Student: What is the target, and where does the binder sit?

Tutor: It is a DUF5615 domain-containing protein from Leptonema illini. The site combines an arginine-rich strand with a neighbouring helical patch of charged and hydrophobic residues.

Student: Here is the target sequence: MKLLLDSCIGRSAVHYLRSKGLEVVWAVEWGRDPGDKEMLRYAFENDAVLVTLDKDFGELAIVYGVLHAGIIRLTGIKSSEQGPFCKRILEKHPVDLKNRAIITASPDRIRIRLPED

And the starting minibinder: MRKVYEEGKGYSAYYSYLKQAEYEKDGEKKIVSFELFVLNYEDGKKKLEIEIFLLGNSEEEVTINMDLESESELEDEEFWNKIVKAIKEALQ

Here is the predicted structure of the unmutated complex.
Amino acid sequence: MKLLLDSCIGRSAVHYLRSKGLEVVWAVEWGRDPGDKEMLRYAFENDAVLVTLDKDFGELAIVYGVLHAGIIRLTGIKSSEQGPFCKRILEKHPVDLKNRAIITASPDRIRIRLPED
Amino acid sequence: MRKVYEEGKGYSAYYSYLKQAEYEKDGEKKIVSFELFVLNYEDGKKKLEIEIFLLGNSEEEVTINMDLESESELEDEEFWNKIVKAIKEALQ
């Protein structure tokens, strides 16, 4: 499974996920911010699940129909825990993410929006 | 209607509804999109969570919670007016 981590996701999460054998593209390493729509387009074209803290990616997908390859939004999770927390989501919900679900998660709640029929 | 799988503190949700409402701000008519989640608590009570979509507000979720007696209230005009009023107040 390939991941696209947006720039708000810190280096510790990137290193953790790469150390677990996941293919991780980290937007910070591009050297510029392409913007939300381009991030989603890249994710869709590369079958990469987008990992973010930003609610706007979900809104673009849900309200405006912007294509994507699955979204994980983490909320209320300190930077040192974002990598392990993301890994647990990937382990528990791989089929939903392959089907382009939008997952919003915090320590106390998980919300999985499944694709519309 | 969208299928949802949600587990939270003492509740579950299984569906959401994407809706729109018209409102007026600063003399302009605007359209706001929002999502309704029916939260089913372990004691049998229900609540409605309203998630309001506002592009550009990346750090804050704007959500409203309301009591809900049954899902059929979502088709009631007076209840709909309460939803729209709550959204307008949250957007001020």

Tutor: The binder's first strand pairs with the target's strand, its sheet faces target Arg109, Arg111 and Arg113, and a loop lies against the helical patch. All structures and binding outcomes here are computed, not measured. Each variant changes the reference, the best binder so far.

Student: Would Glu7 to Asp, Glu49 to Leu and Glu60 to Asp be a step backward?

Tutor: Yes, predicted binding worsens sharply, and no reliable complex emerges. Leucine cannot replace Glu49's salt bridges to target Arg109 and Arg111. That is a plausible cause, though the three changes aren't separated.

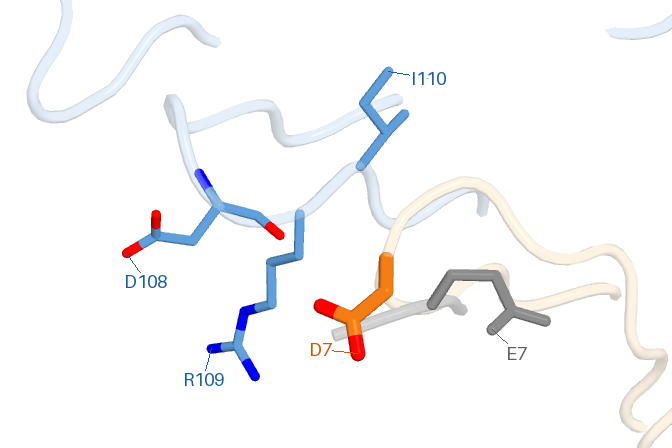
Glu7 to Asp near target Asp108, Arg109 and Ile110, with the old side chain gray, the new one orange and target residues blue. Each close-up shows one of several predicted models, with close polar atoms joined by dashes; some don't hold up in repeat predictions, and the text doesn't count them.

Student: How does Glu61 to Pro compare with the reference?

Tutor: It probably outperforms it in predicted binding. This loop position trades a salt bridge with target Arg73 for packing against target Lys55. Binder Glu60 takes over Arg73 and hydrogen-bonds to target Thr75, while binder Glu59 replaces Asn57 as a backbone partner of Lys55. Proline restricts the backbone, perhaps favoring this arrangement. Pro61 carries forward.

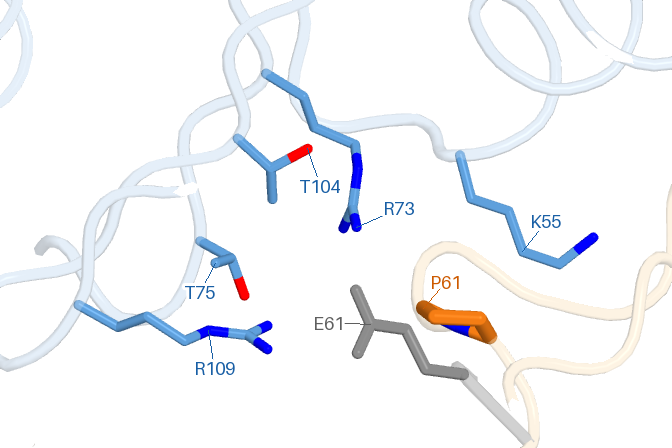
Glu61 to Pro with target Lys55, Arg73 and Thr75.

Student: What would you expect from Glu6 to Ser, Phe37 to Tyr and Phe53 to Ala?

Tutor: Expect much weaker binding, likely, with no dependable placement. Glu6 paired with target Arg109 and Arg111, Phe37 rested on Arg111, and Phe53 covered target Glu59, Ile62 and Val63. Serine and alanine may give up too much charge and surface together.

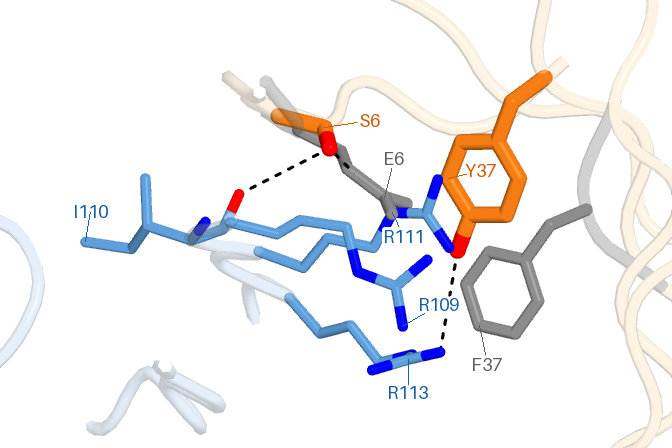
Glu6 to Ser and Phe37 to Tyr near target Arg109, Arg111 and Arg113.

Student: Is Ser33 to Ile a step backward?

Tutor: Yes, modelled binding worsens. Both side chains sit against target Val63, so the contacts don't explain it. Isoleucine looks like a natural partner for valine, but its branched bulk may fit poorly here.

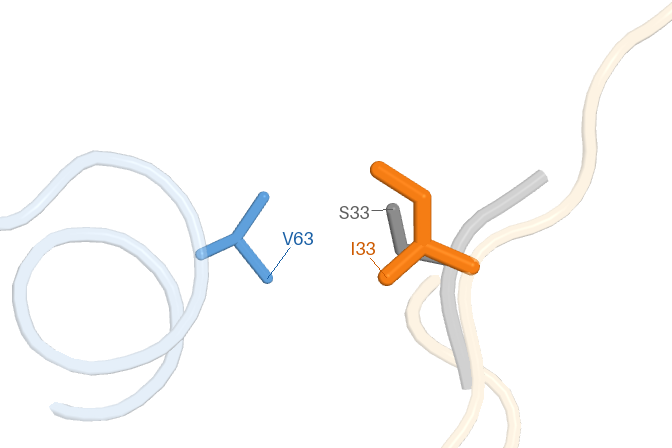
Ser33 to Ile beside target Val63.

Student: Evaluate Glu49 to Gly, Leu55 to Phe and Glu60 to Leu.

Tutor: This variant is predicted to fall far below the reference. Positions 49 and 60 let go of the target, losing salt bridges to Arg109, Arg111 and Arg73. Binder Leu55 nestled among target Asp56, Glu59, Leu60 and Tyr64, whereas phenylalanine keeps only Tyr64. Both sheet and loop lose their grip, so blame may be shared.

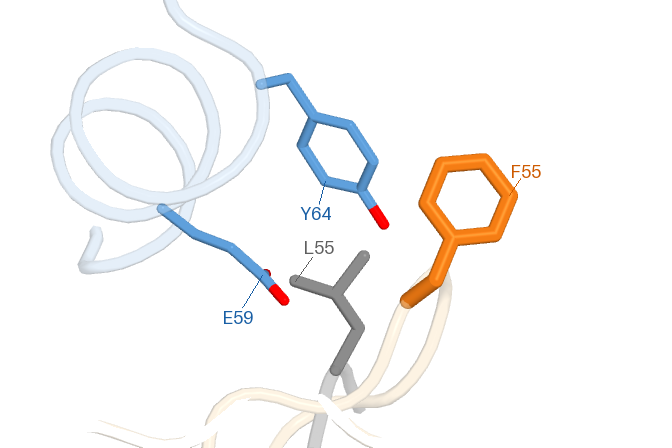
Leu55 to Phe near target Glu59 and Tyr64, with the old binder overlaid on the new pose.

Student: What should I expect from Phe37 to Glu?

Tutor: Expect weaker binding, likely. Glutamate forms salt bridges with target Arg109 and Arg111, but the ring's packing on Arg111 goes. Binder Leu18 also leaves target Ile62, and binder Glu51 ends up near the like-charged target Glu59. Among so many binder acids, a flat surface for arginine may be worth more than another charge.

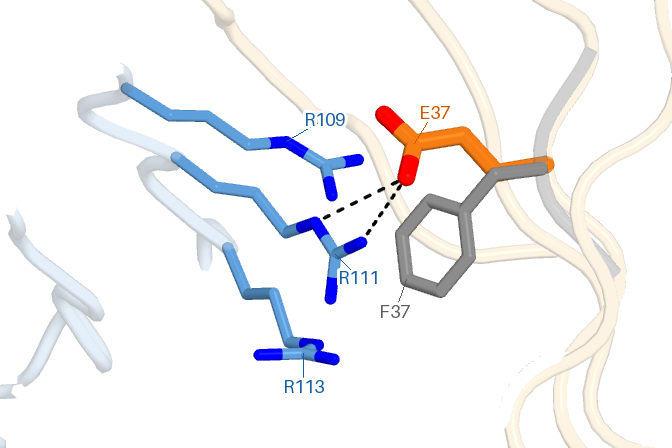
Phe37 to Glu facing target Arg109, Arg111 and Arg113.

Student: Would Leu55 to Phe on its own set the binder back?

Tutor: Yes, computed binding worsens. The ring still touches target Glu59, Leu60 and Tyr64, but loses Asp56. Loop backbone hydrogen bonds to target Glu59 and Lys55 disappear, as does binder Glu60's bridge to target Arg73. The larger side chain seems to displace the loop.

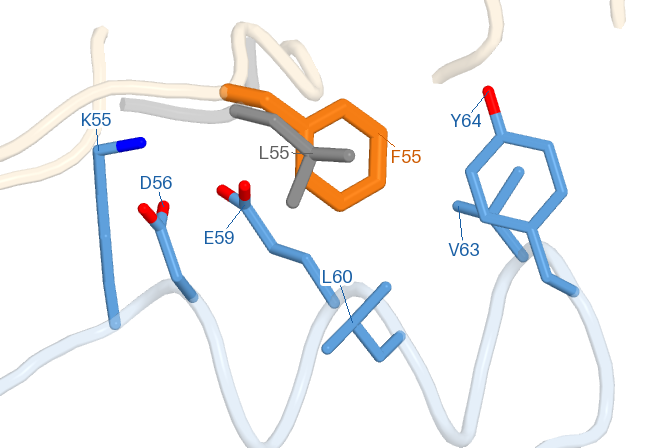
Leu55 to Phe among target Asp56, Glu59, Leu60 and Tyr64.

Student: How do Glu6 to Asn, Glu7 to Lys and Ser58 to Asp compare with the reference?

Tutor: They probably underperform it by a wide predicted margin. Asn6 touches target Arg111 but loses the salt bridges to it and Arg109. Lys7 keeps the backbone bond to target Ile110, and loop position 58 still only grazes the target. Removing acids and adding a base beside those arginines may be the cost.

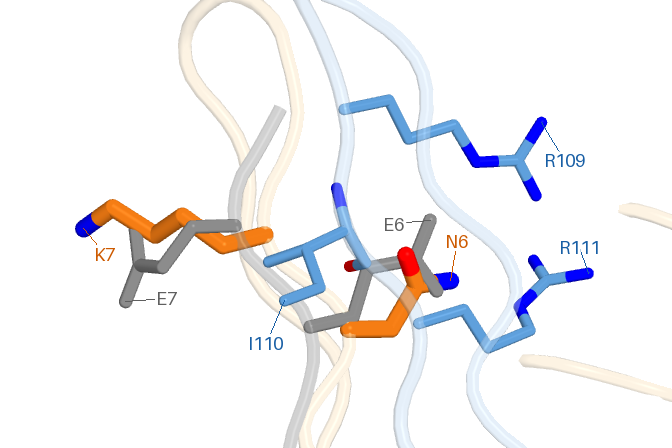
Glu6 to Asn and Glu7 to Lys along target Arg109, Ile110 and Arg111.

Student: What would you expect with Tyr5 to Met, Glu6 to Tyr and Phe37 to Glu?

Tutor: Weaker binding is the prediction. Met5 keeps target Ile112 and adds Leu114. Tyr6 offers target Arg109 and Arg111 hydrogen bonds in place of salt bridges, and Glu37 pairs with Arg111 while binder Glu49 loses it. Glu37 was unfavorable alone, so the other changes are hard to judge.

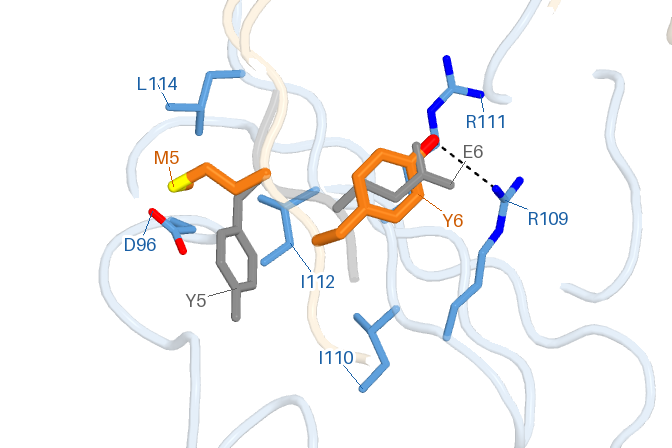
Tyr5 to Met and Glu6 to Tyr beside target Arg109, Arg111, Ile112 and Leu114.

Student: Would Leu54 to Tyr, Leu55 to Asn and Gly56 to Asn be a step backward?

Tutor: No, the prediction is more like standing still, so the reference stays. Tyr54 loses its backbone bonds, and Asn55 abandons the patch around target Leu60 and Tyr64. However, binder Asn56 and Ser58 hydrogen-bond to target Lys55, and binder Glu59 settles against target Leu53 and Asp54. The loop apparently finds a compensating arrangement.

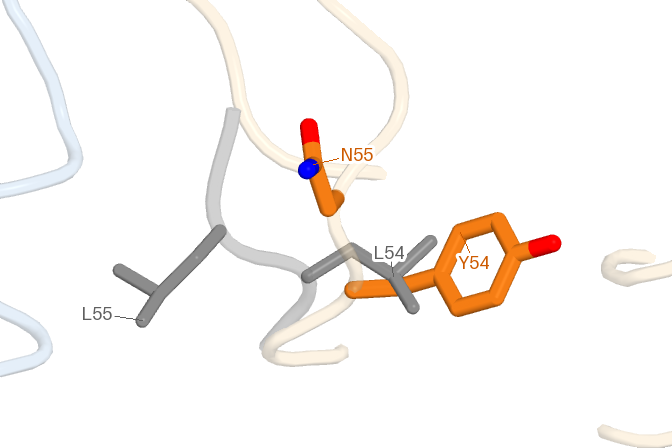
Leu54 to Tyr and Leu55 to Asn, with the old binder overlaid on the new pose and no target residue close enough to draw.

Student: Evaluate Glu6 to Tyr, Lys9 to Pro and Phe37 to His.

Tutor: Predicted binding falls far below the reference, with no trustworthy pose. Glu6's charge and Phe37's hydrophobic ring both served target Arg111. Lys9 only brushed target Asp108, but proline could distort the turn after the first strand. None can be singled out.

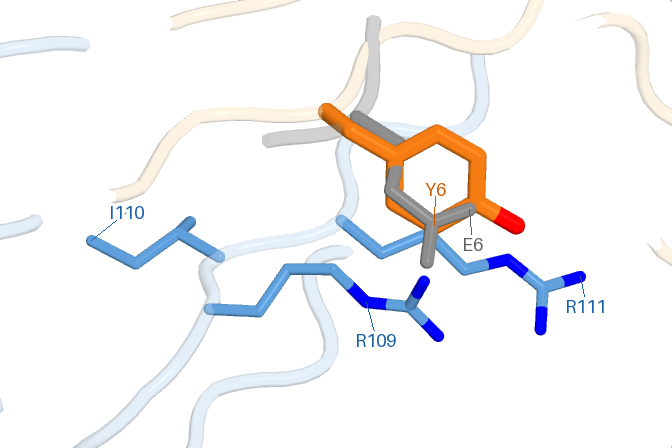
Glu6 to Tyr near target Arg109, Ile110 and Arg111.

Student: What would you expect from Tyr5 to Lys, Phe53 to Leu and Glu59 to Lys?

Tutor: Expect stronger binding, probably. Lys5 keeps the strand pairing and packing with target Ile112, adds Leu114, and forms a salt bridge with target Asp96. Lysine suits that spot, having a greasy stem and a charged tip. Binder Leu53 retains target Glu59 and Val63 but releases Ile62. Binder Lys59 keeps its backbone bond to target Lys55 and now lies against target Leu53 and Asp54. All three carry forward and share the credit.

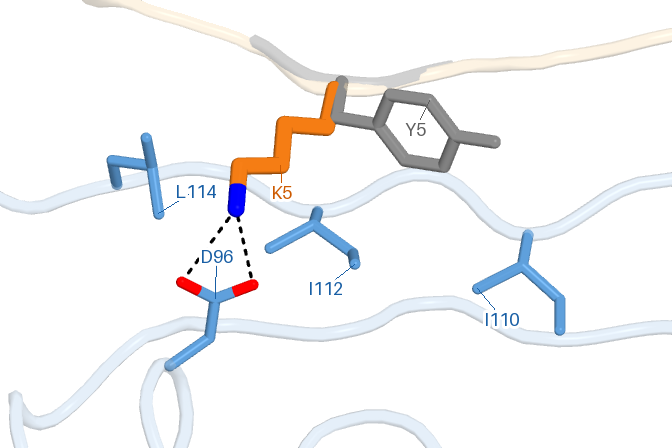
Tyr5 to Lys with target Asp96, Ile112 and Leu114.

Student: Is Phe34 to Tyr a step backward?

Tutor: No, more like standing still in the prediction. Neither ring makes lasting contact with the target, so the added hydroxyl has no evident partner there. Phe34 stays.

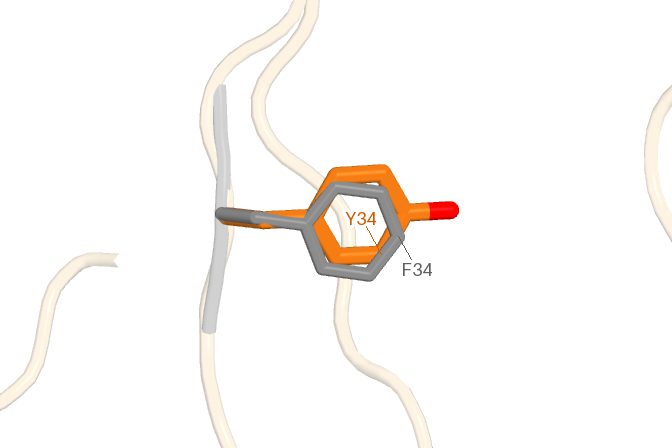
Phe34 to Tyr, with no target residue near enough to draw.

Student: How does returning Pro61 to Glu compare with the reference?

Tutor: It probably underperforms it in predicted binding. Glu61 regains target Arg73 but stops packing on target Lys55. Binder Glu60 loses target Arg73 and Thr75, and binder Lys59 loses its backbone bond to Lys55. This supports the idea that proline organizes its neighbours.

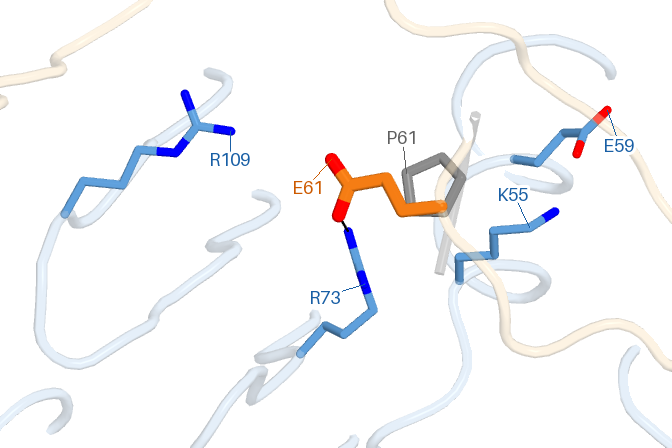
Pro61 to Glu near target Lys55, Glu59 and Arg73.

Student: What should I expect from Arg2 to Asp, Glu51 to His and Leu53 to Lys?

Tutor: Expect far weaker binding, likely, with no credible complex. Arg2 paired with target Glu116, which aspartate would repel. Glu51 bridged target Arg111 and Arg113, and binder Leu53 covered target Val63, an awkward neighbour for a charge. Any of these could contribute.

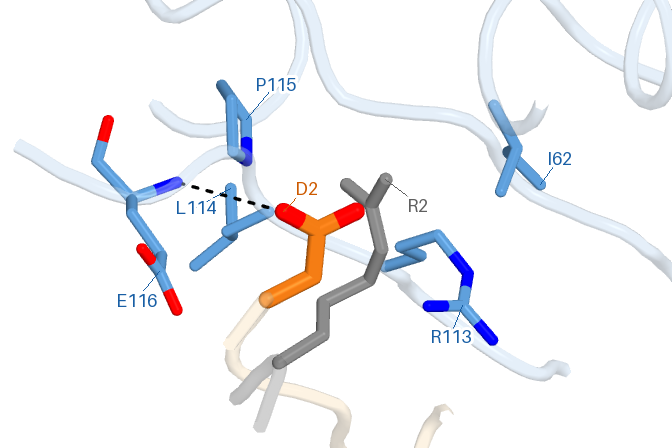
Arg2 to Asp near target Arg113, Leu114 and Glu116.

Student: Would Pro61 to Trp set the binder back?

Tutor: Yes, modelled binding worsens greatly. Tryptophan keeps target Lys55 and also reaches target Glu59, yet binder Leu54 and Lys59 lose their backbone bonds to Lys55, and binder Glu60 loses target Thr75. Loop shape seems to matter more than added surface.

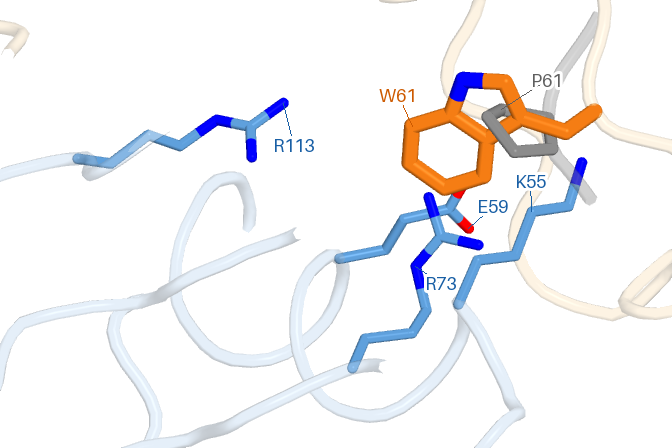
Pro61 to Trp near target Lys55, Glu59 and Arg73.

Student: Evaluate Glu60 to Asp by itself.

Tutor: It probably matches the reference in predicted binding. The shorter acid preserves the salt bridge to target Arg73 and the hydrogen bond to target Thr75, so either length appears to serve. Glu60 stays.

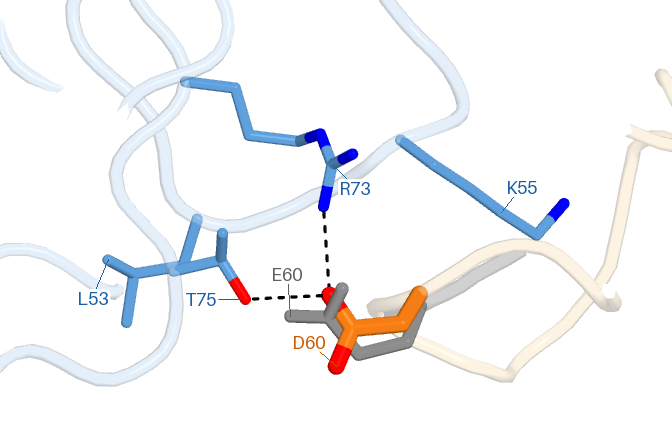
Glu60 to Asp with target Arg73 and Thr75.

Student: What would you expect from Lys3 to Met, Glu35 to Asp and Leu54 to Arg?

Tutor: Much weaker binding is expected. Met3 loses the backbone pairing and packing with target Leu114. Asp35 still bridges target Arg113 but no longer packs against it, while Arg54 keeps the loop's backbone bonds. Binder Arg2 and Lys5 lose their bridges to target Glu116 and Asp96, suggesting that the first strand loosens, though the cause isn't isolated.

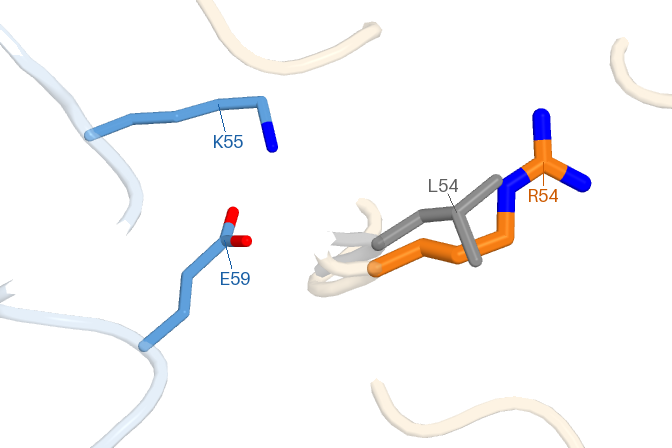
Leu54 to Arg beside target Lys55 and Glu59.

Student: Would Glu7 to Lys, Glu49 to Tyr and Pro61 to Arg be a step backward?

Tutor: Yes, predicted binding worsens severely, leaving no convincing pose. Glu7 only skimmed the target, but Glu49 held target Arg109 and Arg111, and Pro61 rested on target Lys55. Losing acids and proline while adding bases plausibly clashes with this positively charged surface.

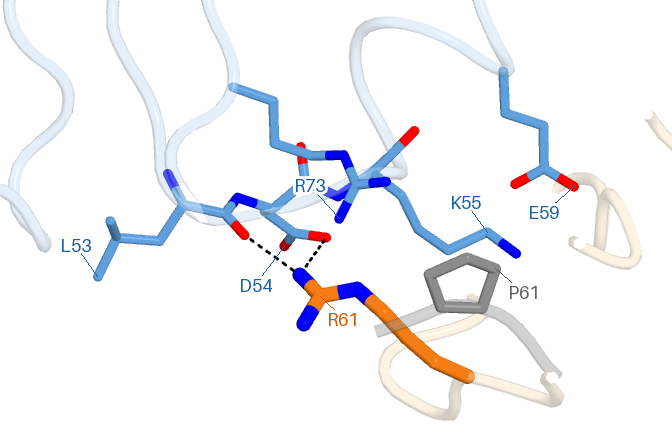
Pro61 to Arg near target Lys55, Glu59 and Arg73.

Student: Which design is best overall?

Tutor: The one combining Tyr5 to Lys, Phe53 to Leu, Glu59 to Lys and Glu61 to Pro. It has a confidently modelled interface and is predicted to bind far better than the start: MRKVKEEGKGYSAYYSYLKQAEYEKDGEKKIVSFELFVLNYEDGKKKLEIEILLLGNSKEPVTINMDLESESELEDEEFWNKIVKAIKEALQ

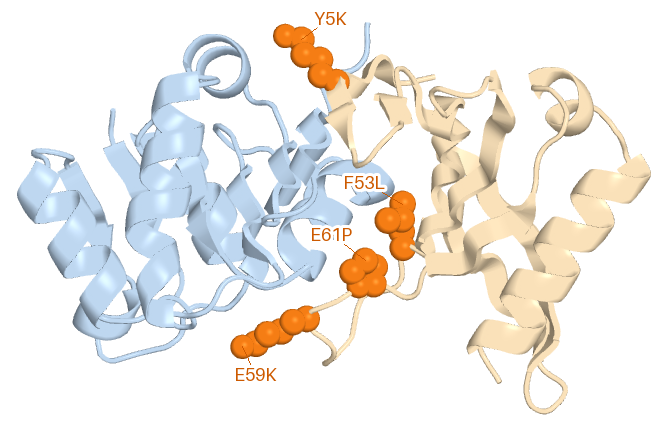
The final complex, with the target pale blue, the binder pale orange and side chains that differ from the start as orange spheres.

Student: So what does this target want from a binder?

Tutor: The predictions favor a first strand paired with target Ile112 and Leu114, with binder Arg2 and Lys5 reaching target Glu116 and Asp96. They favor acids at binder positions 6, 35, 49 and 51 facing target Arg109, Arg111 and Arg113, although that evidence comes from combined changes. Alongside those, phenylalanine at 37 beats another acid, and small serine at 33 beats isoleucine against target Val63.

In the binder's loop, they favor proline at 61 and either acid at 60 for target Arg73 and Thr75, with backbone bonds to target Lys55 preserved. Leu53 and Lys59 work as part of a set, and Leu55 suits the hydrophobic patch, though a rearranged loop can manage without it. Avoid stripping the acids that face the arginines, or adding bulk at 33, 55 or 61.